# Substitutions in a minibinder for an FtsH ternary system domain-containing protein

The target is an FtsH ternary system domain-containing protein from Bacteria candidate phyla.

Target sequence: MSRNYVIPIKLPLGMFLTPDQAATRGRLNISFPLMGILDPERMRELLAQVLGSQGWKELDGKWERTSPDLGLWRIDPATTTLEVDISRRLPQTVSVSPDALSHPPDPEFGDPTPQDIRPEIRRILEANIAGLEEKTKDDLVADAVRARQALSEALRDVYRQALQEKARSLGNVVSVSESAQDGTMRIRIEIA

Starting binder: MSKFDFPDEEDSEDWEIVYFESVDGNKIEKRKNIKLKPGAKISLEFEFDPDSGQRYLAIYQPKK

Here is the predicted structure of the unmutated complex.
Amino acid sequence: MSRNYVIPIKLPLGMFLTPDQAATRGRLNISFPLMGILDPERMRELLAQVLGSQGWKELDGKWERTSPDLGLWRIDPATTTLEVDISRRLPQTVSVSPDALSHPPDPEFGDPTPQDIRPEIRRILEANIAGLEEKTKDDLVADAVRARQALSEALRDVYRQALQEKARSLGNVVSVSESAQDGTMRIRIEIA
Amino acid sequence: MSKFDFPDEEDSEDWEIVYFESVDGNKIEKRKNIKLKPGAKISLEFEFDPDSGQRYLAIYQPKK
């Protein structure tokens, strides 16, 4: 058994694609309207306090956090939306077979130019972009699950604090019970 | 189609709902407003299902 050993030619991806064409982006928005346990301004203030305590950072009135998949989670308190934003990029070089050249490599012709590349390279790049788009979509879905979990942790804290604050405004709190059955948060407060 | 069971009104013979709000998807049901009896005991019940986004708050006080 004999294999031909072919040394690939590494070409700059920028020869074929702009930076924007070499990148894919996945983005989605999740709405999470706040229940009006307290007035809207106070509910937003509690949300900001909770987000800050949970490692979110404020930038221009929005709260941001880097996801484990190196995506961006952004909460806009004004619209009560969570944005999940993932970007992926092709490598800066592409490896091609010498067979992809219109003529054999030859020092007389110098380095390959785009005109020296057979049209097949476009199909390879298009396949690589399509694969990156599919990976980006998969990564976005997985990252959105994690973002929803992080949002749920924040909302539990917001509602817990809002309920206690509401209860104190109604009278003397004599008991608080909290349980979580099947992920559902339940709080009961008795006030005298 | 709501997943939540609302408080059983029959079991509330001694209690009245003075506030109720629920969210189920885009449906919001809201009942205004607290007018509290002085010195009355008040009960708050809250439920939040993060998976569905369903939630409610009910506030009760004695009818007496």

All structures and binding outcomes here are computed predictions, not measurements.

## Mutant 1

Q: Is p.Pro50Glu with p.Arg55Ser a predicted improvement over the starting binder?

A: Yes, an improvement. Binder loop residue Pro50 rests against target Ser152. Glu50 instead forms backbone hydrogen bonds with target Ser152 and Gly183, plus a salt bridge to Arg156, plausibly anchoring the loop. Binder Ser55 gives up most of arginine's contact with target Pro33, Met35 and Tyr159, while binder Val23 settles against Pro33 and Met35. Neither substitution can be credited alone. Both enter the parent sequence, the best design so far.

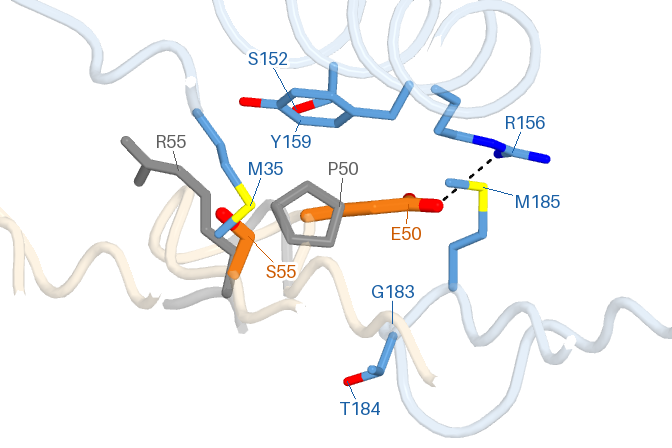
Substitutions p.Pro50Glu and p.Arg55Ser, with old side chains gray, new ones orange, and target residues including Met35, Ser152, Arg156 and Gly183 blue. Dashes in these pictures mark polar contacts in a single prediction; the discussion ignores those that don't recur across predictions.

## Mutant 2

Q: Is p.Val23Ile with p.Ile28Pro bad news for predicted binding?

A: No, it is neutral news. The larger binder Ile23 covers the same hydrophobic target residues, Pro33 and Met35. Binder position 28 makes no lasting contact in either form. The parent sequence stays.

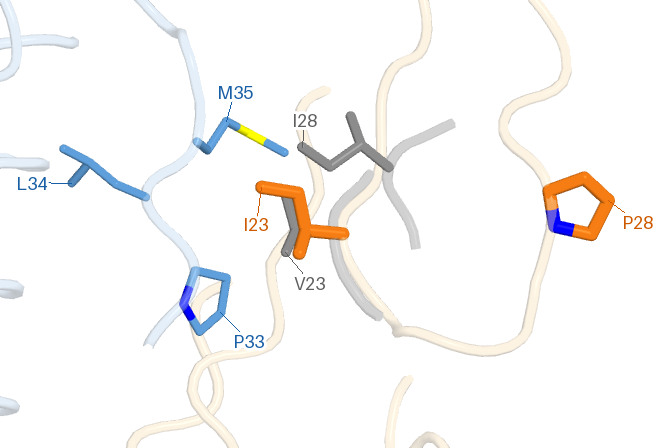
Substitutions p.Val23Ile and p.Ile28Pro, with target Pro33, Leu34 and Met35.

## Mutant 3

Q: What do p.Glu47Asp and p.Tyr56Arg do to binding?

A: Nothing notable; predicted binding holds steady. Binder Asp47 retains the salt bridge to target Arg186, and binder Glu45 adds another. Binder position 56 trades a glancing contact with target Met35 for a positive charge near Arg186, so attraction and repulsion may cancel. Neither substitution is kept.

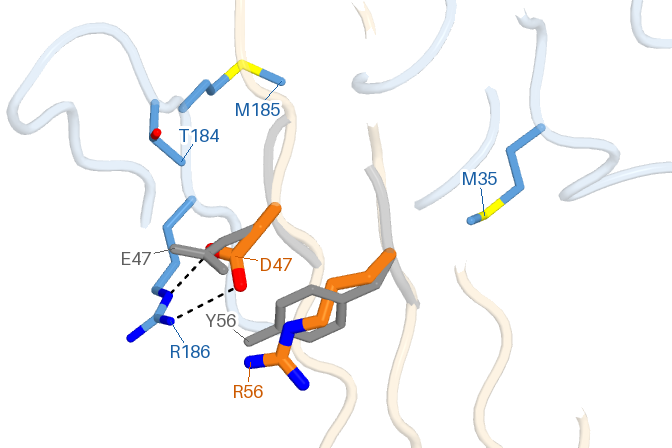
Substitutions p.Glu47Asp and p.Tyr56Arg, with target Met35, Thr184 and Arg186.

## Mutant 4

Q: True or false: p.Tyr19Phe with p.Glu47Asp weakens predicted binding.

A: False; it barely shifts. Neither ring at binder position 19 steadily touches the target. Binder Asp47 forms salt bridges with target Arg186 and Arg188, suggesting that the shorter acid can stand in for glutamate. The parent sequence is unchanged.

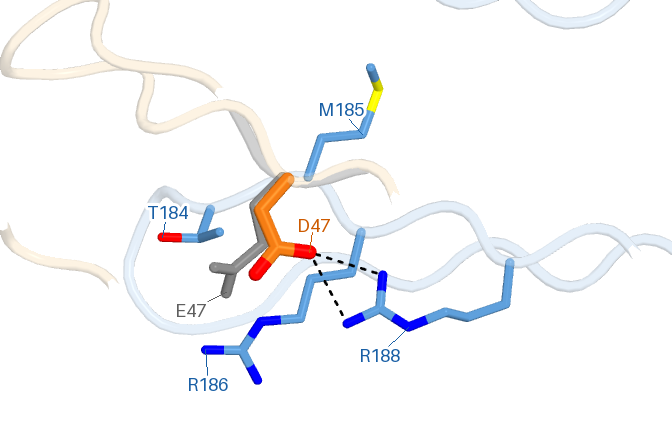
Substitution p.Glu47Asp, with target Thr184, Arg186 and Arg188.

## Mutant 5

Q: What is the impact of p.Tyr19Gln, p.Glu45Met and p.Phe48Leu on binding strength?

A: Predicted strength is essentially unaffected. Binder Gln19 grazes target Lys166, and binder Met45 lies along target Arg186 and Arg188 without glutamate's salt bridge. Binder Phe48 spans target Ser152, Leu155, Arg156, Tyr159 and Met185. The smaller leucine retains only the Tyr159 packing and the backbone hydrogen bond to Met185, apparently enough in this combination. Nothing carries forward.

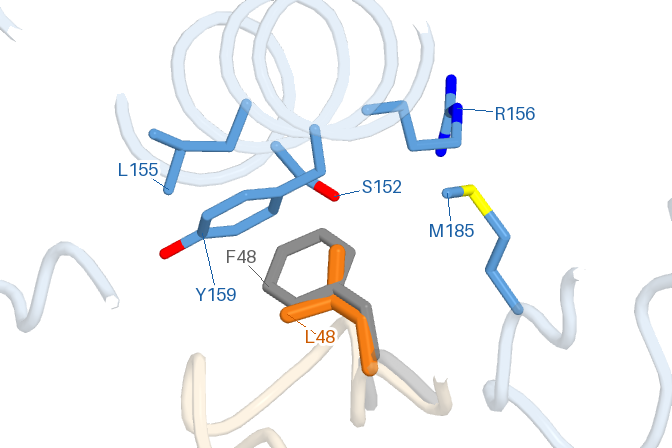
Substitution p.Phe48Leu, with target Leu155, Arg156, Tyr159 and Met185.

## Mutant 6

Q: Do p.Lys41Met, p.Phe48Ser and p.Leu57Trp improve on the parent sequence?

A: No, predicted binding is on par, although the binder shifts position. Binder Ser48 swaps aromatic packing for hydrogen bonds to target Gly183, and binder Met41 meets target Arg188. Binder Trp57 extends beyond target Leu163 to Met35, Gly36, Ile37 and Lys166, perhaps compensating for the lost ring. Binder Ile42 and Leu44 lose their backbone pairing, while Gly39 and Ala40 pair with target Ile191. The mutant is set aside.

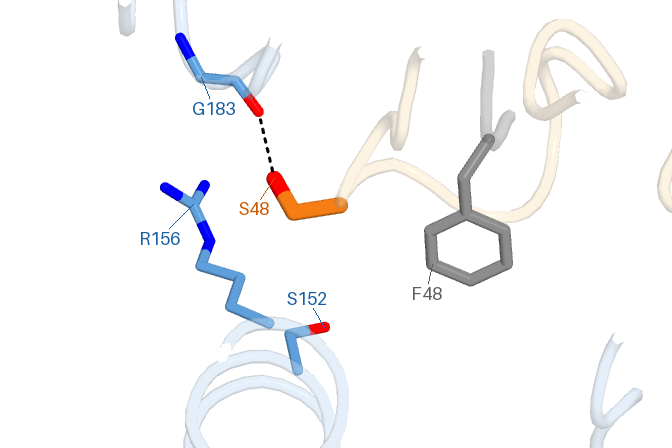
Substitution p.Phe48Ser, with the old binder overlaid on the new pose beside target Ser152, Arg156 and Gly183.

## Mutant 7

Q: Do p.Tyr19Ser and p.Glu47Leu spell trouble for binding?

A: No, the prediction is neutral. Binder position 19 still lacks a stable contact. Binder Leu47 loses the salt bridge but lies against target Thr184 and Arg186, so packing may replace charge pairing here. The parent sequence stays.

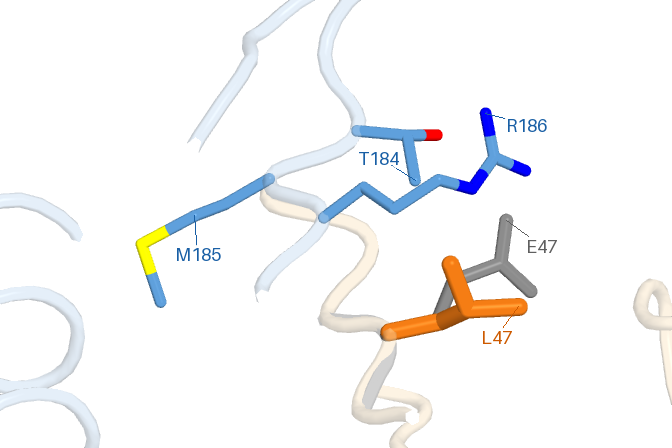
Substitution p.Glu47Leu, with target Thr184, Met185 and Arg186.

## Mutant 8

Q: What do p.Glu21Gln and p.Glu45Leu do to binding?

A: Little; modelled binding holds steady. Binder Gln21 still touches target Met35, and binder Leu45 still touches target Arg188, now without a salt bridge. Neither negative charge seems essential, and neither substitution is adopted.

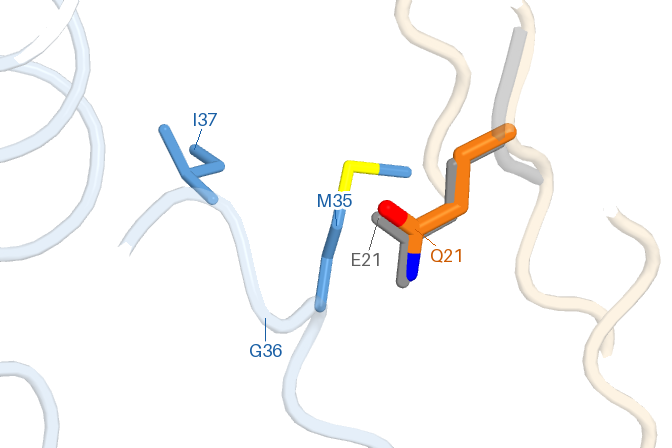
Substitution p.Glu21Gln, with target Met35, Gly36 and Ile37.

## Mutant 9

Q: True or false: p.Tyr19Asn, p.Phe46Val and p.Glu50Phe together weaken predicted binding.

A: True, it becomes far weaker, and no reliable bound arrangement emerges. In the parent sequence, binder Phe46 sits among target Met35, Ile37, Tyr159, Leu163 and Met185. Valine may be too short for this hydrophobic patch, and binder Phe50 cannot form a salt bridge with target Arg156. Either loss could contribute. The mutant is dropped.

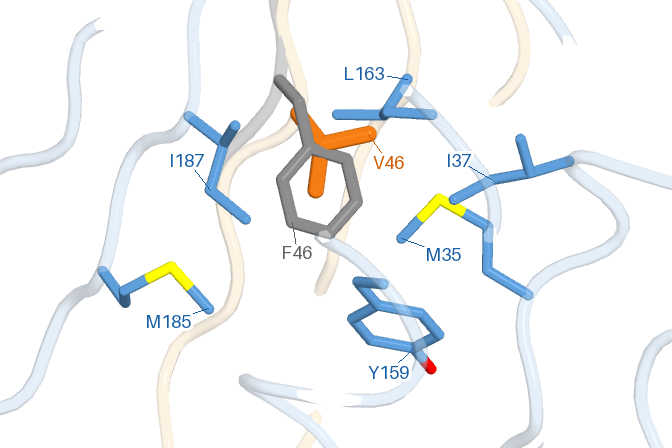
Substitution p.Phe46Val, with target Met35, Ile37, Tyr159 and Leu163.

## Mutant 10

Q: How do p.Glu47Tyr and p.Ser55Trp affect binding strength?

A: Predicted strength decreases sharply, and the binder cannot be placed with confidence. Binder Tyr47 removes the charge that pairs with target Arg186, but so does the tolerated leucine in mutant 7. Rigid bulk is a likelier cause, either there or where binder Ser55 skims target Met35 and Tyr159. The parent sequence stands.

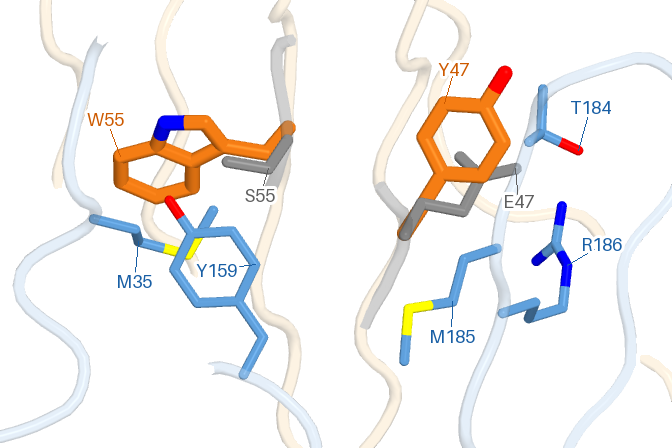
Substitutions p.Glu47Tyr and p.Ser55Trp, with target Met35, Tyr159 and Arg186.

## Mutant 11

Q: Is p.Ser43Ala with p.Leu44Val an improvement over the parent sequence?

A: No, predicted binding is on par. Binder Ala43 loses serine's hydrogen bond to target Glu190, which appears dispensable. Binder Val44 remains hydrophobic, moves its packing from target Ile191 to Ile189, and preserves the backbone bond to Ile189. Neither substitution is retained.

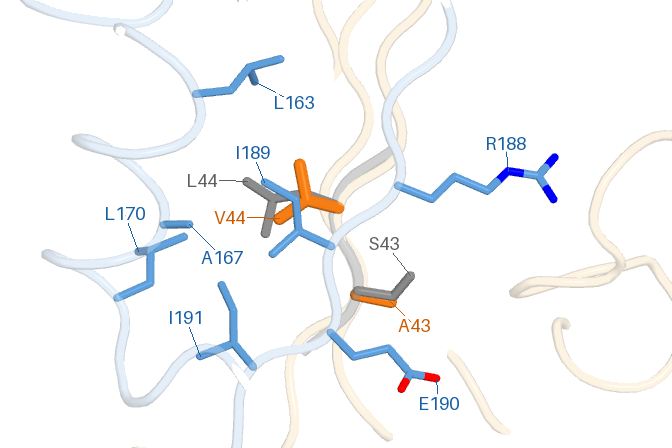
Substitutions p.Leu44Val and p.Ser43Ala, with target Ile189, Glu190 and Ile191.

## Mutant 12

Q: Are p.Val23Ile, p.Ser43Ile and p.Phe46Leu bad news for binding?

A: No, good news: predicted binding rises. Binder Ile23 still covers target Pro33 and Met35, while binder Ile43 trades the hydrogen bond to target Glu190 for packing along Arg188. Binder Leu46 covers less surface than phenylalanine but holds target Tyr159, Leu163 and the backbone bond to Ile187.

Nearby, binder Ile42 gains contact with target Leu170, and binder Leu44 with target Leu163 and Lys166. The binder strand may therefore sit more snugly against the target helix, though no substitution is isolated as the cause. All three join the parent sequence.

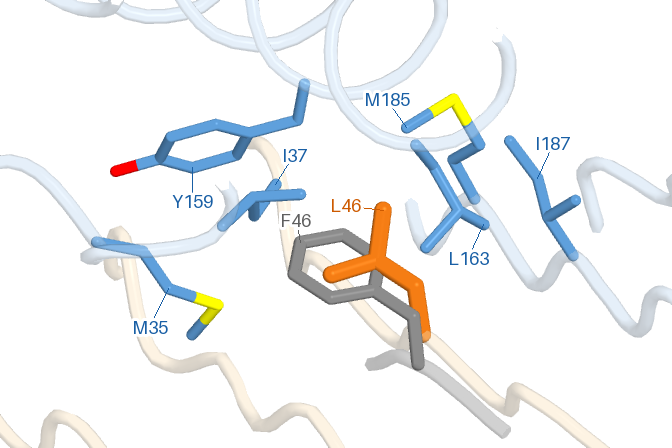
Substitution p.Phe46Leu, with target Tyr159, Leu163, Met185 and Ile187.

## Mutant 13

Q: What do p.Lys41Trp and p.Glu50Tyr do to binding?

A: They greatly weaken predicted binding. The binder shifts, with its Trp41 lying across target Arg188, Ile189 and Glu190. Binder Tyr50 loses glutamate's links to target Ser152, Arg156 and Gly183, and binder Glu21 leaves target Met35 and Gly36. The new packing seemingly cannot repay these losses. Both substitutions are discarded.

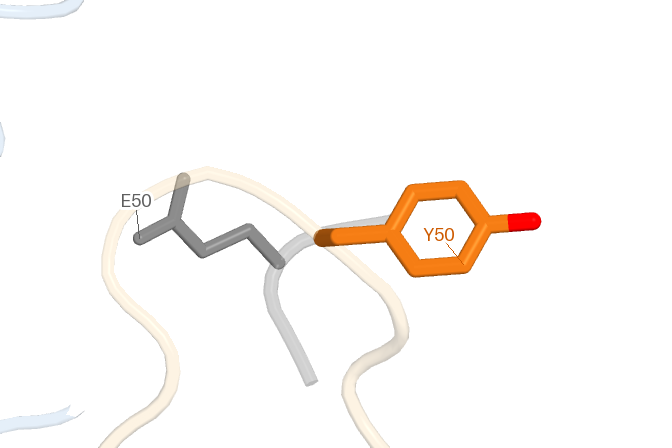
Substitution p.Glu50Tyr, with the old binder overlaid on the new pose and no target residue near enough to draw.

## Mutant 14

Q: True or false: p.Leu46Tyr, p.Glu50Leu and p.Leu57Ile together weaken predicted binding.

A: True, it becomes much weaker, despite added packing. Binder Tyr46 now also packs against target Met185 and Ile187, and binder Ile57 against target Met35 and Leu163. However, binder Leu50 touches target Arg156 without a salt bridge, and binder Leu44 loses target Lys166 and Leu170. The missing charge or a less snug strand may be responsible. The parent sequence stays.

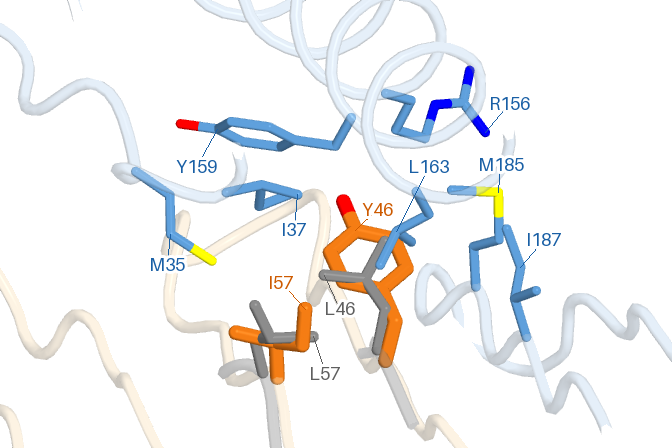
Substitutions p.Leu46Tyr and p.Leu57Ile, with target Met35, Ile37, Tyr159 and Leu163.

## Mutant 15

Q: What is the impact of p.Ile43Thr and p.Leu44Asp on binding strength?

A: Predicted strength falls steeply, leaving no trustworthy model of the complex. Binder Leu44 normally nestles among target Leu163, Lys166, Ala167, Leu170 and Ile191, a largely nonpolar site where burying aspartate is probably costly. Binder Thr43 is less suspect, since serine, alanine and isoleucine are all accommodated there. Neither is kept.

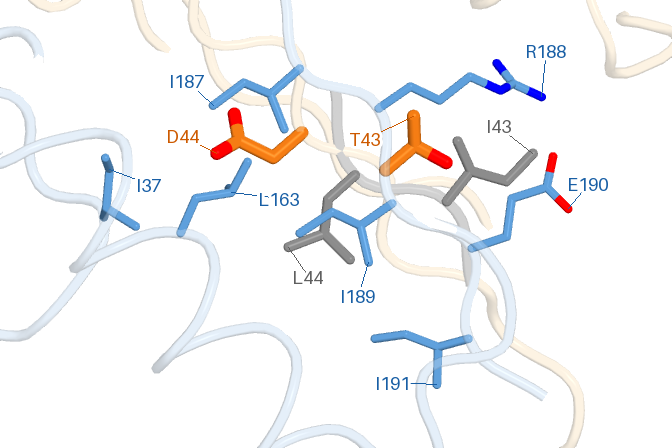
Substitutions p.Leu44Asp and p.Ile43Thr, overlaid on the earlier design's pose beside target Leu163, Arg188, Ile189 and Ile191.

## Mutant 16

Q: Is p.Ile34Ala with p.Lys37Arg an improvement over the parent sequence?

A: Yes, predicted binding improves. Neither binder loop position steadily touches the target before or after, so the contacts do not explain the gain. Both substitutions carry forward.

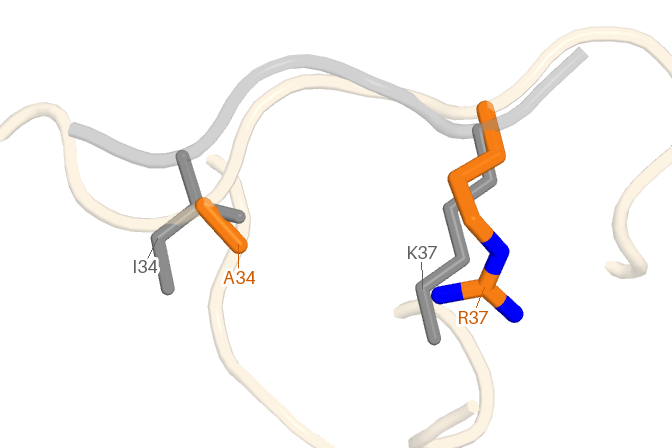
Substitutions p.Ile34Ala and p.Lys37Arg, with no target residue near enough to draw.

## The final design

Mutant 16 is the best overall, with a confidently modelled interface and far better predicted binding than the starting binder. It carries p.Val23Ile, p.Ile34Ala, p.Lys37Arg, p.Ser43Ile, p.Phe46Leu, p.Pro50Glu and p.Arg55Ser.

Final sequence: MSKFDFPDEEDSEDWEIVYFESIDGNKIEKRKNAKLRPGAKIILELEFDEDSGQSYLAIYQPKK

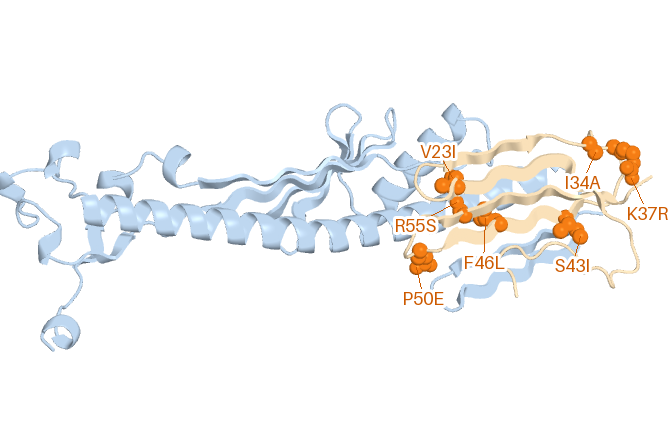
The final complex, with the target pale blue, the binder pale orange and side chains that differ from the start as orange spheres.

## What this target wants from a binder

The predictions favor a binder strand whose positions 42, 44, 46 and 48 pair backbone to backbone with target Ile191, Ile189, Ile187 and Met185. Hydrophobic side chains suit these positions: binder Ile42, Leu44, Leu46 and Phe48 cover the target's helical surface from Leu170 to Ser152. Alongside, binder Glu21, Ile23 and Leu57 meet the target loop from Pro33 to Ile37.

They also favor glutamate at binder position 50, opposite target Arg156. Every mutant replacing it fares far worse, though each carries other substitutions. Charge seems less important at binder positions 45 and 47, where acids or leucine can lie against target Arg188 and Arg186.

The predictions argue against an acid at binder position 44 and against aromatic rings at 47 and 55 together. Valine or tyrosine at 46 and tryptophan at 41 also warrant caution, although their effects cannot be separated from the loss of Glu50.